The starting design was a nanobody directed against bacterial desulfoferrodoxin, and it sat with all three CDRs on a surface made mostly of target loops.

Target sequence: MTNKLEVYKCEVCGIVAETLDEGAGEMICCGQPMQLMAERTGDPAEEKHVPFVEPLADGIIVRLGQNAAHPMEPTHFIQWVEVIVPDGRTNRQFLTPGQEPHARFTGVDPDGLIVRAMCNVHGLWRS

Starting nanobody sequence: QVQLQESGGGLVQAGGSLRLSCAASGRTDYIDAMGWFRQAPGKEREFVTAISGGGRITNYADSVKGRFTISRDNAKNTAYLQMNSLKPEDTAVYYCAGAAVGAKYDAEYYDYWGQGTQVTVSS

The two are predicted to dock like this:
């Protein structure tokens, strides 16, 4: 069973997929079931993978993390930040090594958001 | 909270066998791959073996291939390490580790660690 907006990763080839609708089927890649990525969370003051959301006058800024920056190296970096709004909109920004581990989203009300970030080494995290 | 607890360590004669267990508890949905690392006195921690969440991908350090076998029972959230034909150089503290991504060699991928269990192989 898959649910809307789940993130799956192939353990063999590394492809990452996000489901846009729910279904009873199974996600298969490279001849085997894909790994469903658990959304890990915690205290953003203590865990730099947990997205830290700050309101701005015209939206929000998301930082990884609150007190210390997550690495942004070619072998270890935040790959993308995603905001899921209660009204159904989603916004995703891809990051590359050398950038700061943060993303600004305009026109977004900070209330009720789900914010996720993917680390290529440590997987999927949620605010 | 994820907790990993090793068991099964001890003293064994060279050529003997031991079976280690690692039970995961708490938010076990946070763990996909499970693995074993070891650290001998005065040495850096080294990779021993890992198994993917589905159990289909297993990786072994060259020094243990053919002698050690990793398995898991997902119903019990437990990984096992069968160690056969043990040698004095296998003497170490063995750490169970859990990762949110697949079975990798590099310890950096593993976010959750047990306290370790001592394995001592006497000659």
């Amino acid at each position: 069973m898959t649910n809307k907006l789940e993130v799956y990763k192939c353990e063999v080839c590394g492809i990452v997929a996000e489901t846009l609708d729910e279904g009873a089927g199974e996600m298969i890649c490279c001849g085997q079931p894909m790994q469903l990525m658990a959304e890990r969370t915690g205290d953003p003051a203590e865990e730099k993978h947990v997205p830290f959301v700050e309101p701005l006058a015209d939206g929000i800024i998301v930082r990884l993390g609150q007190n210390a920056a997550h690495p942004m190296e070619p072998t270890h970096f935040i790959q993308w930040v995603e905001v899921i709004v209660p009204d159904g909109r989603t916004n995703r920004q891809f990051l590359t090594p050398g950038q700061e581990p943060h993303a600004r989203f305009t026109g977004v009300d900070p209330d009720g958001l789900i914010v996720r970030a993917m680390c290529n080494v440590h997987g999927l995290w949620r605010s | 909270q994820v907790q990993l607890q090793e068991s099964g360590g001890g003293l064994v004669q060279a050529g003997g066998s031991l079976r280690l267990s690692c039970a995961a508890s708490g938010r076990t949905d946070y763990i996909d791959a499970m693995g074993w690392f070891r650290q001998a006195p005065g040495k850096e921690r080294e990779f021993v073996t890992a198994i993917s969440g589905g159990g289909r991908i297993t990786n072994y350090a060259d020094s243990v291939k053919g002698r050690f076998t990793i398995s898991r029972d997902n119903a019990k959230n437990t990984a096992y390490l069968q160690m056969n034909s043990l040698k004095p150089e296998d003497t170490a503290v063995y750490y169970c580790a859990g990762a949110a991504v697949g079975a990798k060699y590099d310890a950096e991928y593993y976010d959750y660690w047990g306290q370790g269990t001592q394995v001592t192989v006497s000659s």

No binder described here was made or assayed, and all structures and effects on binding are computed predictions. Residues are numbered sequentially along each chain, without an antibody numbering scheme.

In CDR1, Y30 rested on target R40, while D32 lay against target Q35, close to the like charge of target E11. In CDR2, S52 and I57 also met target E11, and R56 reached target G31 and Q32. In CDR3, E108 hydrogen-bonded to target H76 and, through the backbone, to H122, and Y109 covered target V121. D111 formed a salt bridge with target R40, and Y112 hydrogen-bonded to the same arginine. Each variant was compared with the reference, the best design up to that point, which was initially the starting design.

The replacement Y109I, in CDR3, was predicted to be neutral. Isoleucine lay against target V121 as tyrosine had. A valine offers only nonpolar surface, so an aliphatic side chain could apparently serve without the ring or hydroxyl. The reference was unchanged.

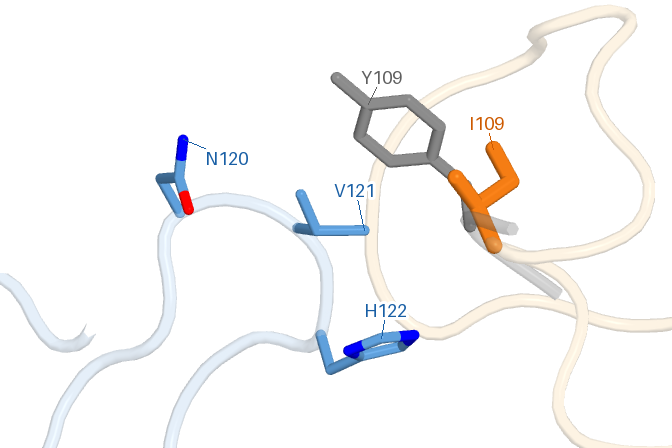
Y109I beside target N120, V121 and H122, with the old side chain in gray, the new one in orange and target residues in blue. Only one of the repeated predictions is pictured each time, with dashes for its possible hydrogen bonds; the text follows the consensus of the predictions, so the two can differ.

At the same position, Y109K was predicted to impair binding severely. The model could not place this variant with confidence, leaving no new contacts to interpret. A charged amine is plausibly a poor partner for target V121, since covering it would remove water without supplying a countercharge. Tyrosine was retained.

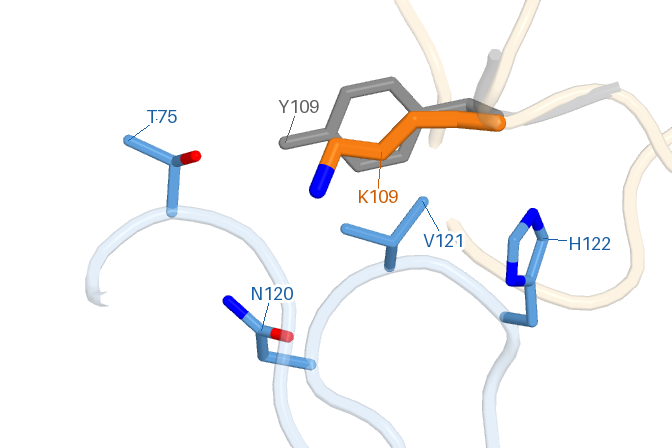
Y109K laid onto the reference pose, with target T75, N120, V121 and H122.

The CDR3 pair G102K/Y112F was predicted to be strongly deleterious, and no reliable pose emerged. In the reference, G102 only grazed target E11 and Q35, while Y112 both leaned on target R40 and hydrogen-bonded to it. Lysine may have been too large for the glycine site despite the nearby glutamate, and phenylalanine lacked the hydroxyl available for bonding to the arginine. The two effects could not be separated, and neither replacement was kept.

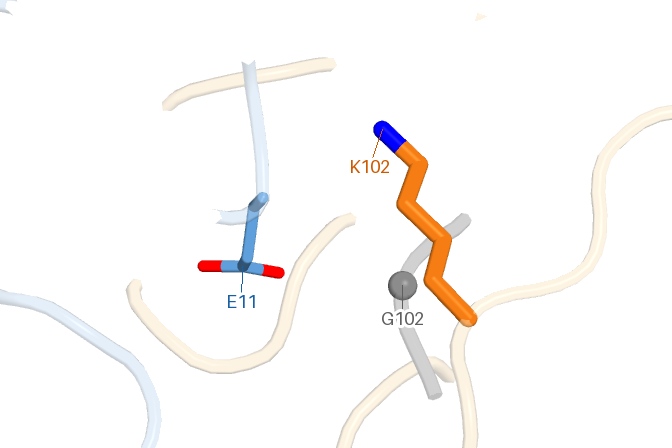
G102K laid onto the reference pose, with target E11.

Combining D32N in CDR1 with Y109L left predicted binding about the same. Asparagine stayed against target Q35 while removing the negative charge near target E11, and leucine preserved the contact with target V121. Binder D29 and V101 gained contacts with target A38 and K9, respectively, but binder E108 lost its hydrogen bond to target H76. Gains and losses may have offset each other, and the starting design remained the reference.

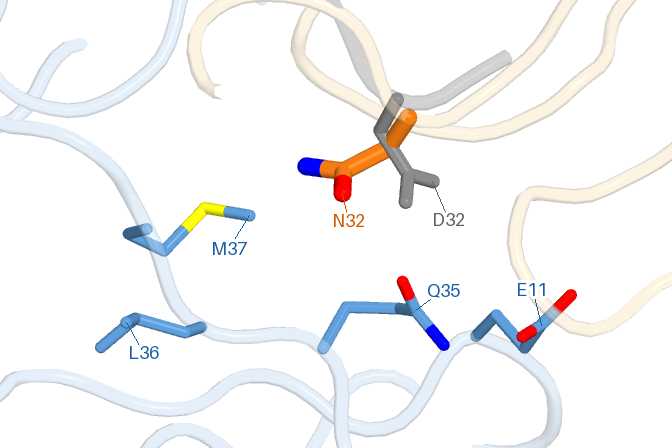
D32N with target E11, Q35, L36 and M37.

With S52H in CDR2, the nanobody was far less likely to bind, by the model. Serine had fitted against target E11, whereas the histidine variant had no dependable placement. An imidazole can in principle bond to a carboxylate, so the result suggested a shortage of room for the ring. The replacement was discarded.

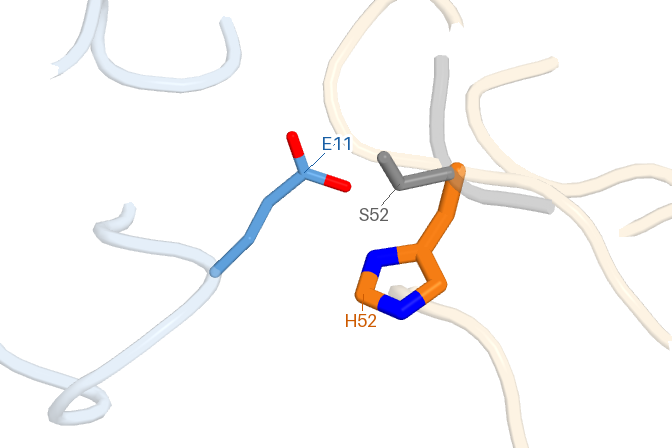
S52H laid onto the reference pose, with target E11.

D32N/G54P, spanning CDR1 and CDR2, was predicted to be beneficial. N32 now hydrogen-bonded to target Q35 as well as resting on it, and the like-charge pairing with target E11 was gone. Position 54 shifted from a marginal contact with target E11 to an equally light one with target P33. Proline restricts the backbone and may have steadied CDR2, while an amide is a natural partner for glutamine. Neither replacement was examined alone, so the gain belonged to the pair. This variant became the reference.

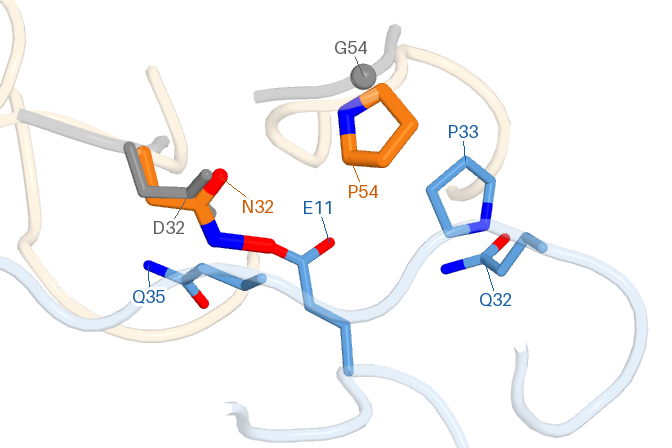
D32N and G54P with target E11, Q32, P33 and Q35.

N32T/V101A was predicted to impair binding. Threonine still touched target Q35 but no longer hydrogen-bonded to it. In CDR3, V101 had rested on target V121, whereas alanine only brushed that residue and target K9, H122 and G123. Binder S52 and G53 gained hydrogen bonds to target Q32 and E11, respectively, while binder I57 lost contact with target E11 and binder D111 with target H122. Either shortened side chain could have loosened the fit, and the reference kept N32 and V101.

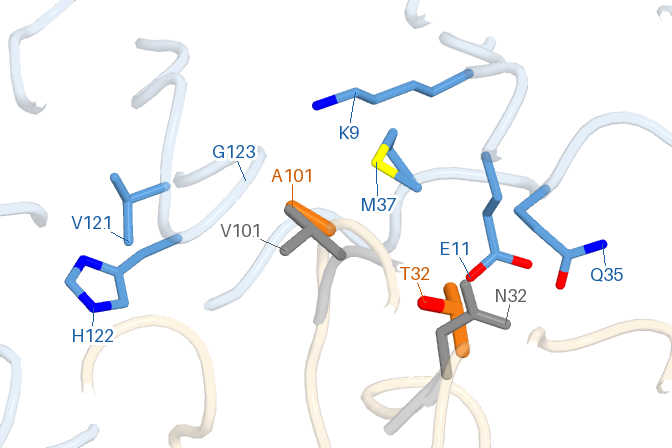
V101A and N32T with target K9, E11, Q35, M37, V121, H122 and G123.

For G102S/Y109L, both in CDR3, the predicted effect was strongly deleterious. The resulting pose was too uncertain to show what became of the contacts with target E11, Q35 and V121. Leucine at 109 had been tolerated alongside D32N, which made serine the likelier cause, although this was not isolated. Position 102 may need the minimal size or backbone freedom of glycine, an inference also consistent with G102K/Y112F. The pair was not adopted.

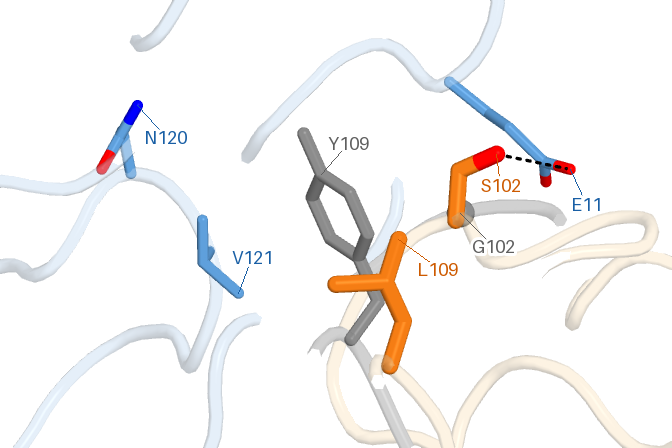
Y109L and G102S laid onto the reference pose, with target E11, N120 and V121.

The variant Y109I/D111Y was less likely to bind than the reference, by the model. I109 again lay on target V121. Y111 maintained contact with target H122, reached target W125 and hydrogen-bonded to target E47, but the salt bridge from D111 to target R40 was gone. Binder N32 also lost its hydrogen bond to target Q35. Because Y109I alone had been neutral in the starting design, the new aromatic contacts probably failed to compensate for the missing charge pair. The reference stood.

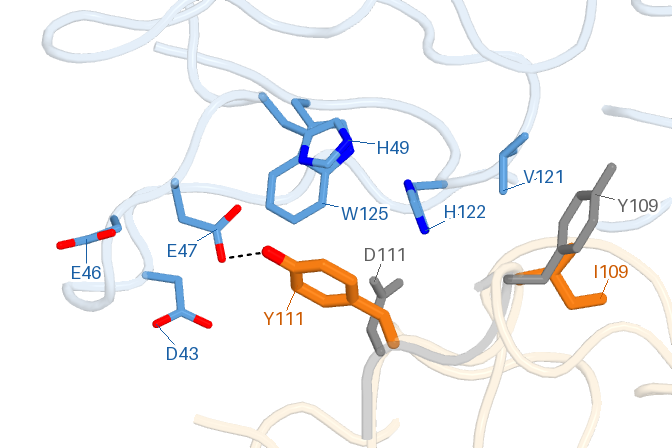
D111Y and Y109I with target D43, E46, E47, H49, V121, H122 and W125.

The single replacement G53V, in CDR2, was predicted to improve binding greatly. Glycine had made only slight contact with target E11, whereas V53 formed a backbone hydrogen bond with target Q35. Binder N32 exchanged its earlier bond to target Q35 for a backbone hydrogen bond and gained one to the main chain of target L36, while binder R56 no longer rested on target Q32. The valine side chain cannot itself hydrogen-bond, so its effect was probably indirect. A branched residue next to P54 may have restricted the loop to a shape that seated both CDR1 and CDR2 more favorably. This variant, carrying D32N/G53V/G54P, became the reference.

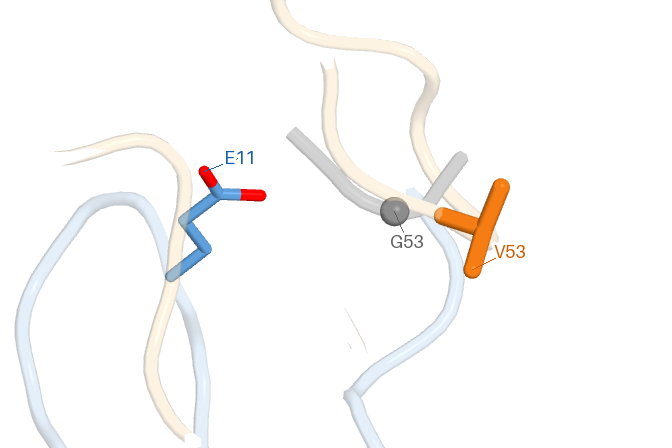
G53V with target E11.

S52G/Y112H, in CDR2 and CDR3, was predicted to be deleterious. In the current reference S52 hydrogen-bonded to target E11, and glycine left only faint contacts with target E11 and Q35. H112 preserved the hydrogen bond to target R40, and binder D29 and I57 gained contacts with target A38 and V12, respectively. Loss of the serine hydroxyl was the more visible cost, though histidine may also have contributed. Neither replacement was carried forward.

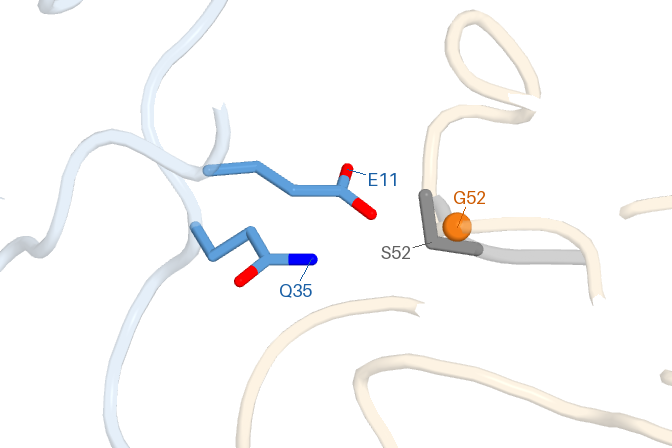
S52G with target E11 and Q35.

Y109D made the nanobody much less likely to bind, by the model. Aspartate still touched target V121, but set a carboxylate against nonpolar surface, beside the already acidic binder E108. The hydrogen bond from E108 to target H76 disappeared, although it had also been lost in the neutral D32N/Y109L variant. Together with Y109K, this suggested that position 109 tolerated charge of either sign poorly. Y109 stayed in the reference.

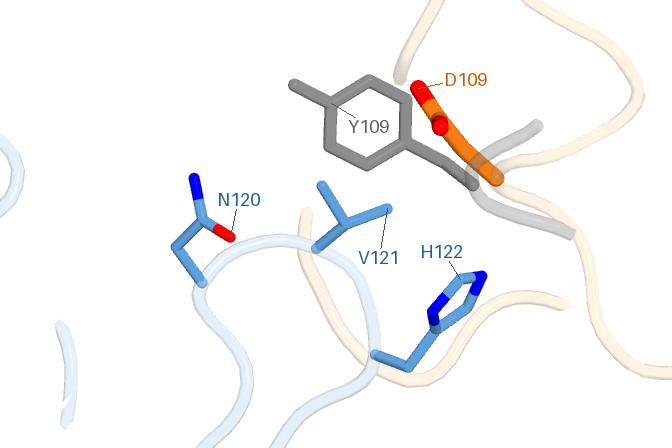
Y109D with target N120, V121 and H122.

Y30F, which removed a hydroxyl from CDR1, was predicted to impair binding severely. Phenylalanine rested on target A38 and R40 just as tyrosine had. Elsewhere, binder R56 regained its interactions with target G31 and Q32, binder A100 met target R40, and binder P54 lost contact with target Q35. These shifts did not readily explain so large a penalty, and the tyrosine was kept.

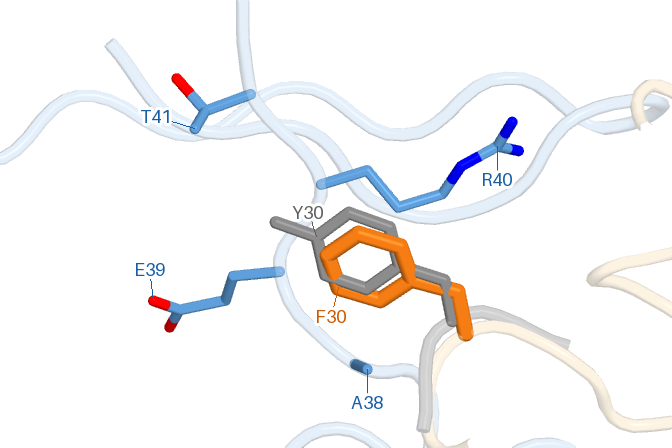
Y30F with target A38, E39, R40 and T41.

In CDR3, Y112W was predicted to be deleterious. Tryptophan lay against target R40 but did not reproduce the tyrosine's hydrogen bond, while binder D111 gained a hydrogen bond to target H122. The arginine thus appeared better served by a suitably placed acceptor than by a larger aromatic face. The reference did not change.

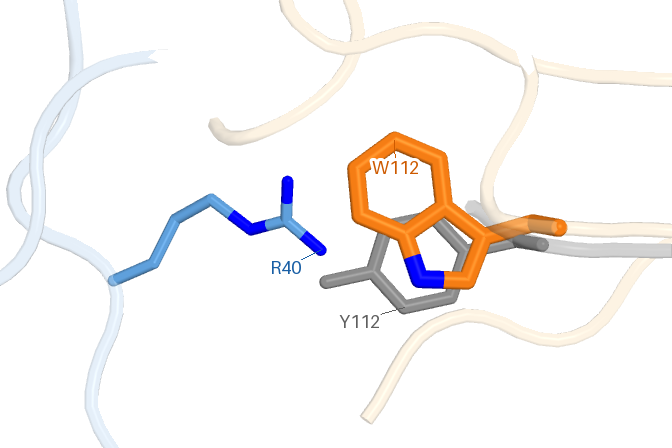
Y112W with target R40.

Y30D/S52H, across CDR1 and CDR2, was predicted to be strongly deleterious. The model found no trustworthy pose. Aspartate might have paired with target R40, but it removed the ring that covered this residue and target A38, while histidine displaced the serine bonded to target E11. S52H alone had been severely damaging in the starting design, so little could be inferred about Y30D. The pair was set aside.

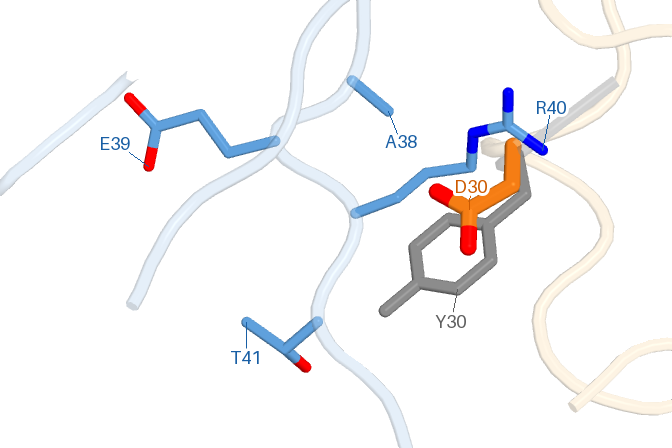
Y30D laid onto the reference pose, with target A38, E39, R40 and T41.

The best design overall carried D32N/G53V/G54P. It had a confidently modelled interface and was predicted to be far more likely to bind than the starting design.

Final nanobody sequence: QVQLQESGGGLVQAGGSLRLSCAASGRTDYINAMGWFRQAPGKEREFVTAISVPGRITNYADSVKGRFTISRDNAKNTAYLQMNSLKPEDTAVYYCAGAAVGAKYDAEYYDYWGQGTQVTVSS

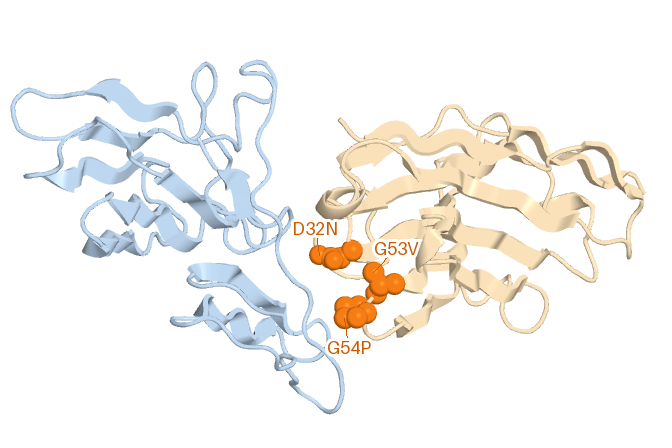
The final complex, with the target in pale blue, the binder in pale orange and side chains that differ from the start as orange spheres.

The predictions favored a binder that fitted closely along target P33 to L36, with Q35 as the focus of backbone hydrogen bonds from binder N32, V53 and G102. This surface was best matched by a neutral amide at 32 and the conformationally restricted valine and proline at 53 and 54. Target E11 was served by a small hydrogen-bond donor at binder position 52 and by the backbone of binder A103. Around target R40, the model favored an aspartate at 111 for the salt bridge, a tyrosine at 112 for the hydrogen bond and a tyrosine at 30, whose hydroxyl mattered for reasons that remained unclear. Target V121 called for hydrophobic cover from binder V101 and position 109, where isoleucine was tolerated in place of tyrosine, while binder E108 engaged target H76 and H122. The predictions disfavored charge at 109, histidine at 52, phenylalanine at 30 and tryptophan at 112. Less certainly, because these changes came only in pairs, they also argued against adding a side chain at 102, shortening those at 32, 52 or 101, or giving up the acid at 111.